Designing a minibinder against a YbjN domain-containing protein

The target is a YbjN domain-containing protein from Maricaulaceae. Its site spans a set of beta strands, their connecting loops and a spot on a helix.

Target sequence: MRFIDRSAIAVFVACMMFAPASHAQEGVIERIDAQALRALVTGLGHEITTETVSEAGQPVVAASNGQVNYVVAGTVCEDGQCQGMLSELVFTDTPVTLEVVNQVNQNYAAIKIVAMDDDHVVFSRYDVINGGTTLGALSTSVVTLLEVSSVIVRGNEE

The binder has 72 residues, forming an N-terminal loop and two helices.

Starting sequence: KKKKKRLSSAENPKGAELMLLIILALLDYRSYRDSMANGGDEEEVEEVEEEFKEKMEEIFELVKEVEEEEEQ

A model of the two together, with the target as the first chain:
């Protein structure tokens, strides 16, 4: 009993002292798949509305933060393992001129805006994963897209 | 203030579905475009662009109909 108790105590102490900071340090990933996209969305506290796969085999997760709908997708994929992530949403009935599109792209480095026609605007952000990133960094990218796009659209309506 | 419910809005009951349709079409177009940029010819690129344009025109007509119904 004494030897087991001392060995168990020493093991626990050594694990705490030498344990990698697995909770405080996110693992670096170089690929993302459907499960990771799902974990990203649910980790933000957002609702998954649909999961599907594109014709090219890209995993796609459609989601909502309670205010807007958006999509995250893997890109450049092999067997569902993807080297990039695209976050994207569309605002309809949001007329912008090409001058406004150019000004937004000049003023905001973190996102890209495209006018599809007079009434539709696409906001996107692309993240290169195959050089190394974390799910925390990707989560921040999604939030950045959603917050910046909301500010821009609200400002344009006035 | 809520004269129109955009597809981006979580309050639009059909919004998530049509938003996904738009974005899937964009993903497919970009994927085909990228695969041909390194080995495709100009005729194949032009065909893909025309197919994308026709697809988007159909989708945006549906969007317009949905948004008009939400206003009534």
């Amino acid at each position: 009993m004494r030897f087991i108790d001392r060995s168990a105590i020493a093991v626990f102490v050594a694990c705490m002292m030498f344990a990698p900071a697995s909770h405080a340090q996110e693992g670096v990933i170089e690929r993302i798949d459907a499960q990771a996209l799902r974990a990203l969305v649910t980790g933000l506290g957002h609702e998954i509305t649909t999961e599907t796969v594109s014709e090219a085999g890209q995993p796609v997760v459609a989601a909502s933060n309670g205010q807007v709908n958006y999509v995250v997708a893997g890109t450049v994929c092999e067997d569902g393992q993807c080297q990039g992530m695209l976050s994207e949403l569309v605002f309809t009935d949001t007329p912008v001129t090409l001058e406004v599109v150019n000004q937004v792209n000049q003023n905001y480095a973190a996102i890209k805006i495209v006018a599809m026609d007079d009434d539709h605007v696409v906001f996107s952000r692309y993240d290169v994963i195959n050089g190394g990133t974390t799910l925390g960094a990707l989560s921040t990218s999604v939030v950045t897209l959603l917050e910046v796009s909301s500010v821009i659209v609200r400002g344009n309506e006035e | 203030k809520k004269k129109k419910k955009r597809l981006s809005s979580a309050e639009n009951p059909k919004g998530a579905e049509l938003m996904l349709l738009i974005i899937l079409a964009l993903l497919d177009y970009r994927s085909y475009r990228d695969s041909m940029a390194n080995g495709g010819d100009e005729e194949e690129v032009e065909e893909v662009e025309e197919e994308f344009k026709e697809k988007m025109e159909e989708i945006f007509e549906l969007v317009k109909e949905v948004e008009e119904e939400e206003e009534q």

All structures and outcomes here are computed rather than measured, with each mutation's effect inferred from the modelled interface. Each round mutates the current lead, initially the starting design, and is compared with it. Residues belong to the binder unless assigned to the target.

Problem: What happens with S8Q+E67L, in the loop and second helix?

Solution: The pair ranks higher and becomes the current lead. Gln8 keeps serine's contacts with target Asn69 and Phe91 and adds a hydrogen bond to the backbone of target Thr92. Leu67 gives up glutamate's bond to that threonine, while Leu7 gains packing against target Val90. Better loop anchoring may explain the gain, though neither mutation is tested alone.

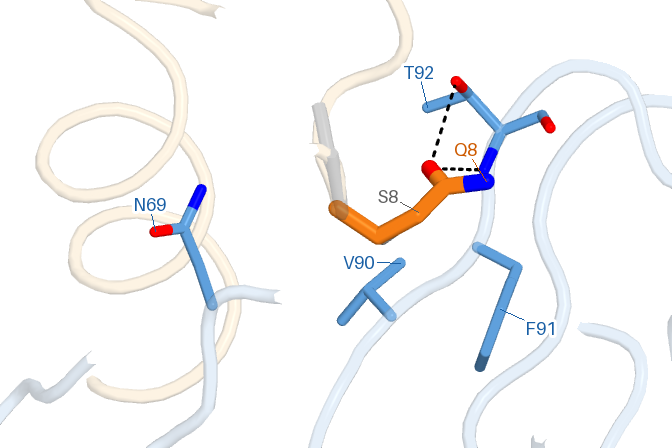
S8Q beside target Asn69, Phe91 and Thr92, with the old side chain gray, the new one orange and target residues blue. Here and below, any dashes link polar atoms that lie close in one sampled model; the discussion ignores those that don't recur across predictions.

Problem: How does L7R+F60L+V63A fare?

Solution: It ranks far lower. Arg7 loses leucine's hold on target Asn69, Val90 and Thr92, and neighboring loop contacts disappear. On the second helix, Leu60 no longer reaches target Met116, and Ala63 loses a faint contact. The loosened loop is a plausible cause.

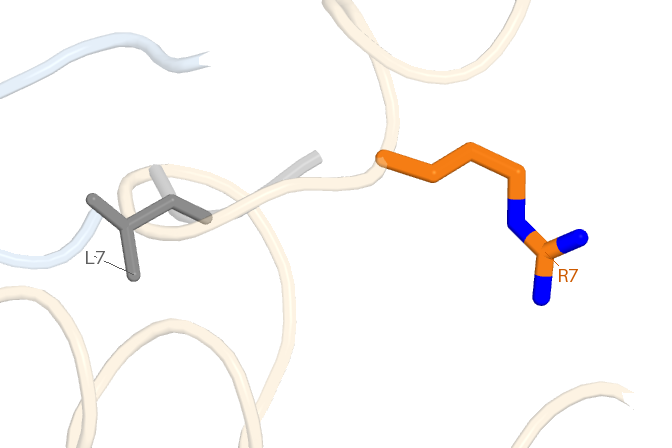
L7R, with the old binder laid onto the new pose and no target residue near enough to draw.

Problem: What about A10D+A16V+F52M, spread over the loop and both helices?

Solution: The predicted effect is negative. Asp10 gains a hydrogen bond to target Ser64 but loses packing against target Gly66 and Val68. Val16 only grazes the surface where alanine sat, and Met52 leaves target Met116. New polar bonds apparently fail to repay the lost packing.

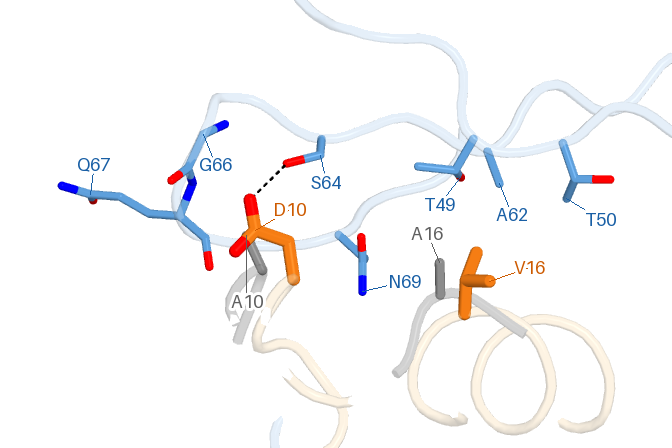
A10D+A16V near target Thr49, Ser64, Gln67 and Asn69.

Problem: L26D+F60R puts a charge on each helix. What follows?

Solution: This is predicted to be severely damaging, and the binder cannot be placed reliably. Leu26 lay against target Met116 and Val122, and Phe60 against target Met116, Asp117 and His120. Burying charges around this greasy patch probably costs too much, since they must shed their water.

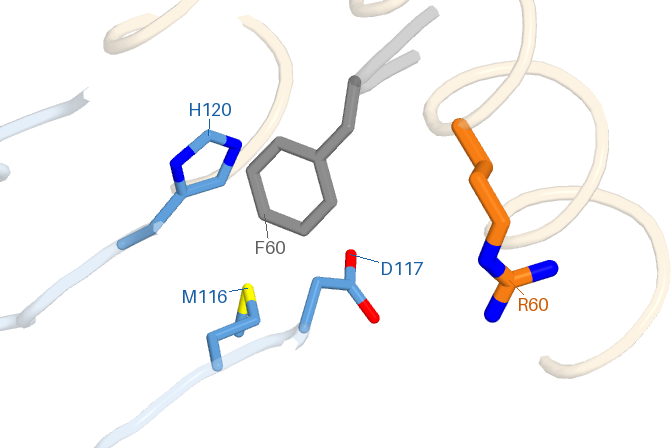
F60R beside target Met116, Asp117 and His120.

Problem: Where does I23R+D28H+F60T rank?

Solution: Far lower, with no trustworthy arrangement of the complex. Ile23 rested on target Val71, Glu88 and Val90, where a long, charged arginine may fit poorly despite the nearby acid. Asp28's bond to the backbone of target Glu55 and Phe60's packing are also at stake, so blame cannot be assigned.

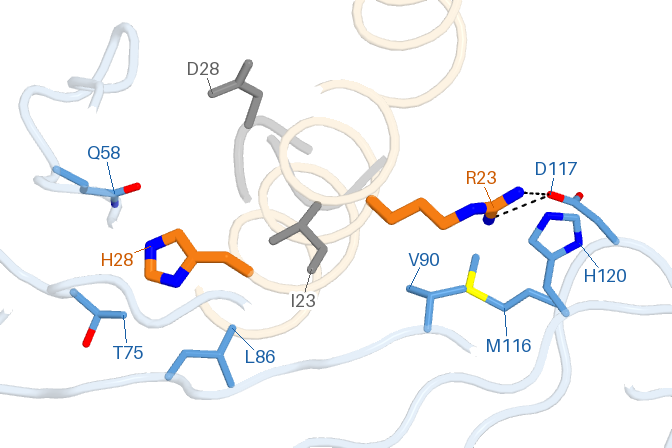
I23R+D28H with target Gln58, Leu86, Val90 and Met116.

Problem: What does L7T+D28N do?

Solution: It is predicted to be tolerated, ranking about level, and the current lead stays. Thr7 trades packing on target Val90 for a hydrogen bond to its backbone. Asn28 keeps the bond to target Glu55's backbone while removing a close pairing of negative charges. Arg6 loses its salt bridge to target Glu157, so gains and losses may cancel.

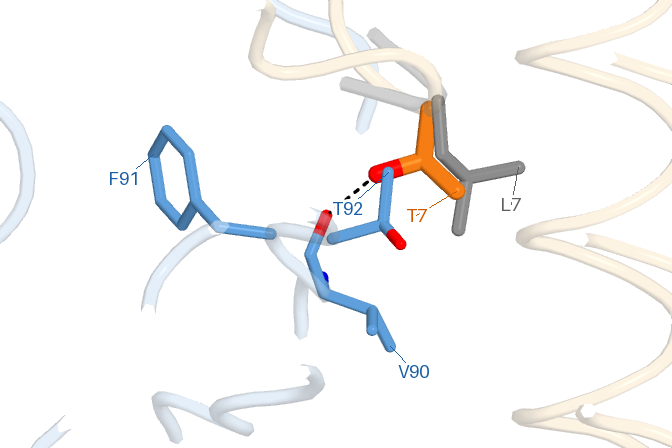
L7T beside target Val90, Phe91 and Thr92.

Problem: A10I+L20M+I23L exchanges nonpolar residues for others. What is the result?

Solution: The set is predicted to impair binding greatly, leaving the binder's placement uncertain. Ala10 lay along the target loop around Gln67, Leu20 on target Thr50, Thr52 and Ala62, and Ile23 on the adjoining strands. Shape may matter here as well as hydrophobicity: even isoleucine to leucine moves a branch point.

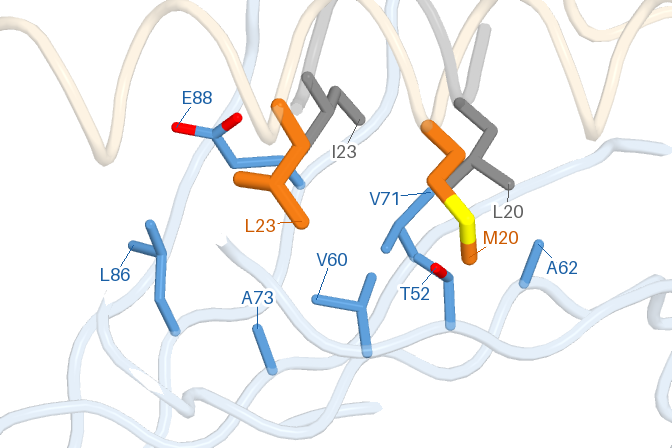
L20M+I23L among target Thr52, Ala62, Val71 and Glu88.

Problem: What comes of G15Y+A16L, early in the first helix?

Solution: The design ranks lower. Glycine brushed target Asn69, whereas Tyr15 finds no lasting partner, and Leu16 meets the same residues as alanine. Tyr32 gains a hydrogen bond to target Glu55, but Leu7 and Gln8 lose backbone bonds to target Asn69. The added bulk may displace the loop.

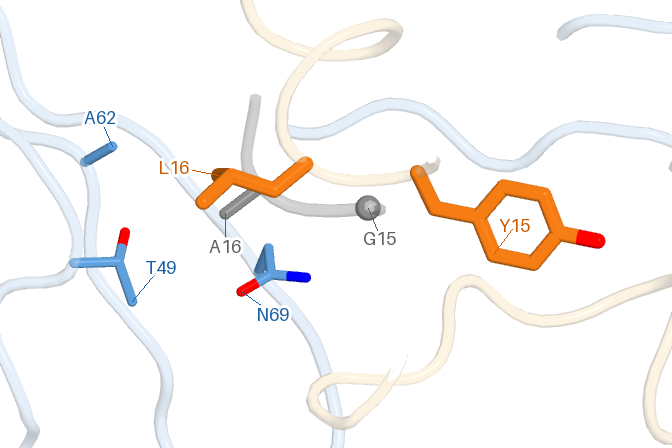
G15Y+A16L near target Thr49, Ala62 and Asn69.

Problem: How does the design respond to K4R+Q8A in the loop?

Solution: Its rank is essentially unchanged, and the pair is not kept. Arg4 touches target Asp93 and Glu157 without lysine's salt bridge. Ala8 loses the bond to target Thr92 but retains backbone pairing with target Asn69 and packing on target Phe91, suggesting that glutamine's side chain is dispensable here.

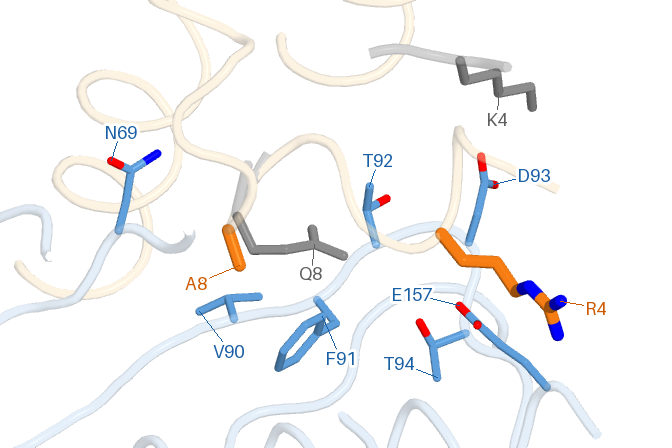
K4R+Q8A with target Asn69, Phe91, Asp93 and Glu157.

Problem: What should we expect from L7R+S31V?

Solution: It is computed to be unfavorable. Arg7 leaves target Asn69 and Val90 for bonds to target Asp93, Thr94 and Glu157, while Arg6 loses its own bridge to that glutamate. Val31 exchanges serine's hydrogen bond to target Gln58 for packing on target Ala56. The new contacts seem not to make up for those they replace.

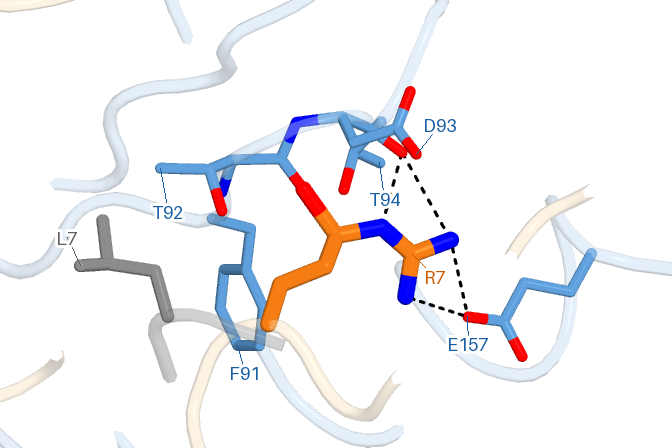
L7R near target Asp93, Thr94 and Glu157, with the old binder laid onto the new pose.

Problem: And Q8S+F60Y+V63I?

Solution: This round ranks lower. Ser8 only skims the target around Asn69 and Thr92, where Gln8 made hydrogen bonds. Tyr60 bonds to the backbone of target Asp117 but leaves target Met116, and Ile63 settles against target His120. The weaker loop contact may outweigh these additions.

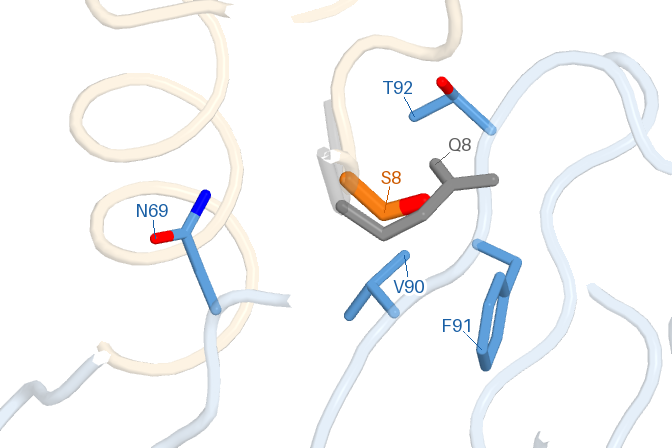
Q8S beside target Asn69, Val90, Phe91 and Thr92.

Problem: What is the effect of K4I+L20N+L27V?

Solution: The predicted effect is strongly negative, and no dependable complex emerges. Ile4 cannot form lysine's salt bridge to target Asp93. Asn20 puts a polar amide where leucine covered target Thr50, Thr52 and Ala62, and Val27 may be too short to reach target Ala73 as leucine did. Poorer packing of the first helix is a likely contributor.

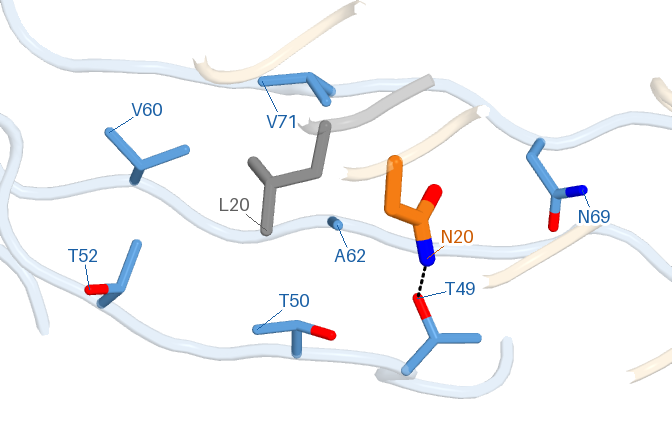
L20N among target Thr50, Thr52, Ala62 and Val71.

Problem: M19F+L24F gives the first helix two aromatic rings. How does it compare?

Solution: It ranks far below the current lead. Phe19 keeps methionine's partners and adds target Val71, while Phe24 still meets target Thr52, Ser54 and Val60. These local contacts do not explain the drop. Leu7 and Gln8 lose backbone bonds to target Asn69, so the rings may alter how the loop sits.

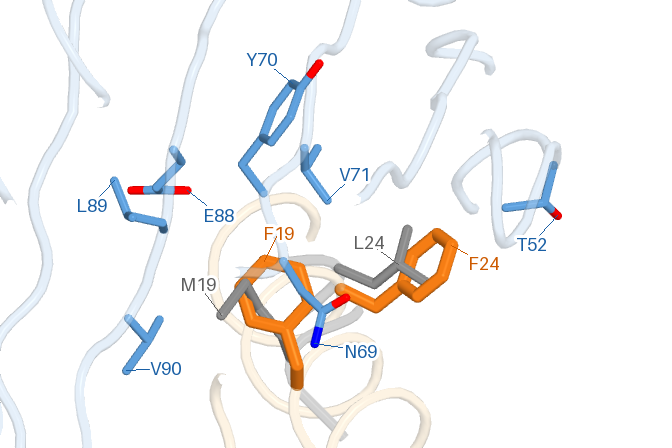
M19F+L24F with target Thr52, Asn69, Val71 and Val90.

Problem: What does R6K+A10L+E44K bring?

Solution: It is predicted to improve binding and becomes the current lead. Lys6 preserves the salt bridge to target Glu157 and adds contact with target Asp93. Leu10 stays against target Gly66 and Gln67 but loses alanine's backbone bond, and position 44 has no steady partner before or after. Gln8 rearranges to bond with the backbones of target Asn69 and Val90. With contacts both gained and lost, no single cause stands out.

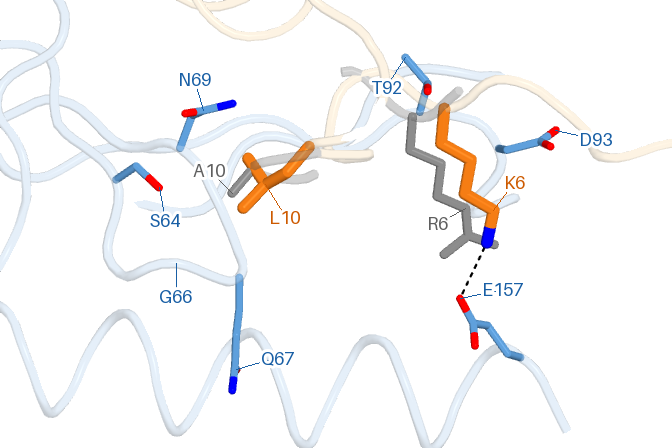
R6K+A10L near target Gly66, Gln67, Asp93 and Glu157.

Problem: Where does K4R+L10F take the design?

Solution: It ranks lower. Phe10 moves from leucine's place by target Gly66 and Gln67 over to target Val90 and Thr92, and Arg4 loses a marginal contact. Lys6's salt bridge and Leu7's backbone bond to target Thr92 vanish, suggesting a costly shift of the loop.

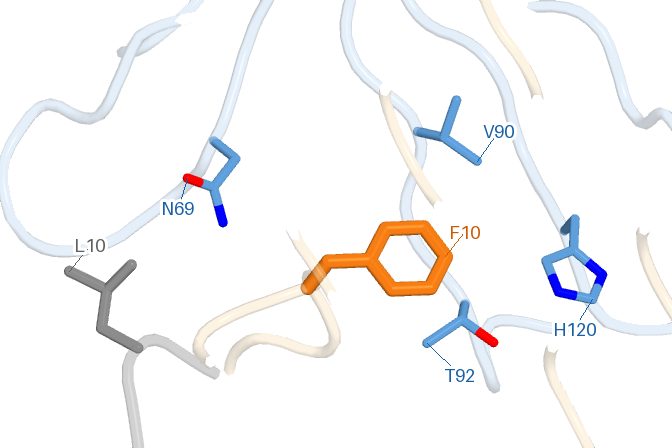
L10F near target Asn69, Val90 and Thr92, with the old binder laid onto the new pose.

Problem: S31A+F60L trims a side chain on each helix. What happens?

Solution: The pair is predicted to be advantageous and is carried forward as the current lead. Ala31, like serine, makes only glancing contact, and Leu60 keeps just target His120 among phenylalanine's partners. However, Leu27's backbone now bonds to target Gln58, and Asp28 gains bonds to target Ser54 and Ala56. The smaller residues may let the first helix seat better.

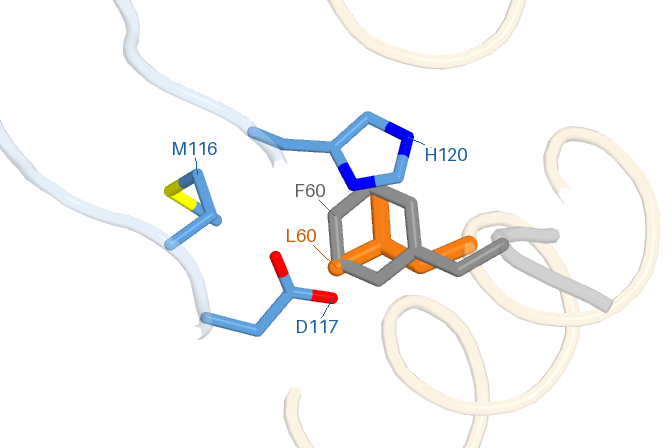
F60L beside target Met116, Asp117 and His120.

Problem: How does L7Y+L10I+D28E turn out?

Solution: It is computed to be highly unfavorable. Tyr7 leaves target Val90 and Thr92 for target Phe91, Val153 and Glu157, and Ile10 loses target Gln67. Glu28 drops aspartate's hydrogen bonds yet stays near the negative target Glu55. One extra methylene may spoil that network, though the loop changes could matter as much.

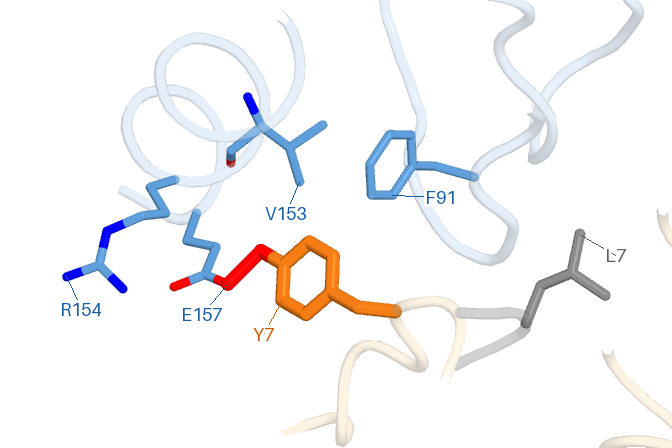
L7Y near target Phe91, Val153 and Glu157, with the old binder laid onto the new pose.

Problem: What follows from L27K+V63L?

Solution: The design ranks far lower, and its position on the target is unresolved. Leu27 lay against target Ala73, a nonpolar contact that probably suits lysine's charge poorly. Val63 only brushed target His120, although its replacement could also contribute.

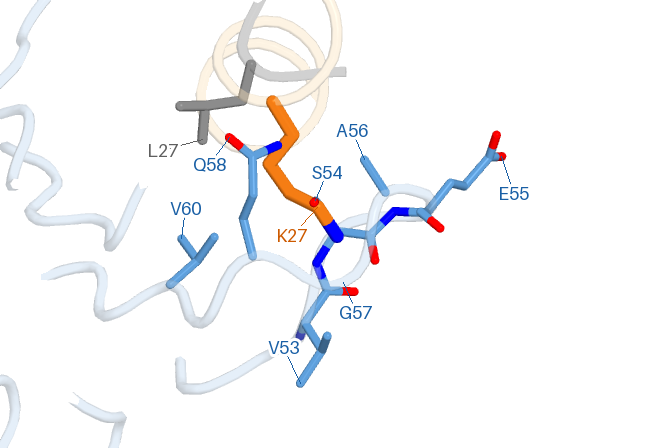
L27K near target Ser54, Gln58 and Val60, with the variant laid onto the earlier design's pose.

The best design overall carries S8Q+E67L, R6K+A10L+E44K and S31A+F60L. It ranks far higher than the start, and its interface is predicted with confidence.

Final sequence: KKKKKKLQSLENPKGAELMLLIILALLDYRAYRDSMANGGDEEKVEEVEEEFKEKMEEILELVKEVLEEEEQ

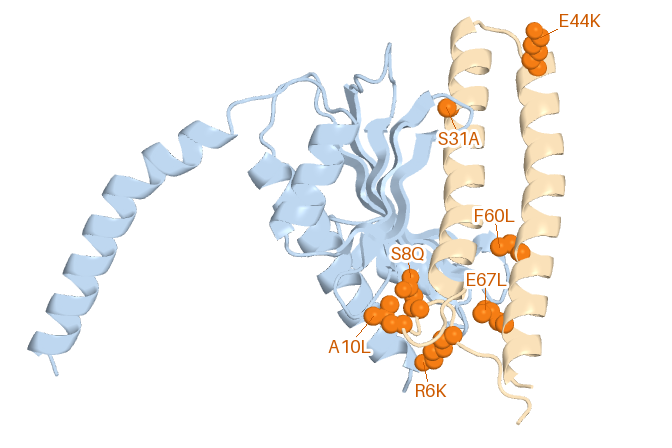
The final complex, with the target pale blue, the binder pale orange and side chains that differ from the start as orange spheres.

What, then, does this target want? The predictions favor a nonpolar first-helix face of Met19, Leu20, Ile22, Ile23, Leu24, Leu26 and Leu27 across the target's strands, with small residues at 15 and 16. Polar contacts border it: Asp28 bonds to the target from Ser54 to Ala56, and Arg30 pairs with target Glu88. Alanine at 31 is favored together with leucine at 60, which rests on target His120.

In the loop, the predictions favor a positive residue at 6 near target Glu157, leucine or threonine at 7 beside target Val90 and Thr92, and a residue 8 held against target Asn69 and Phe91. They disfavor combinations that put charges, polar groups, aromatic rings or different branching into the helix's nonpolar face, or arginine or tyrosine at 7. Because the mutations come in groups, these preferences at individual positions remain inferences.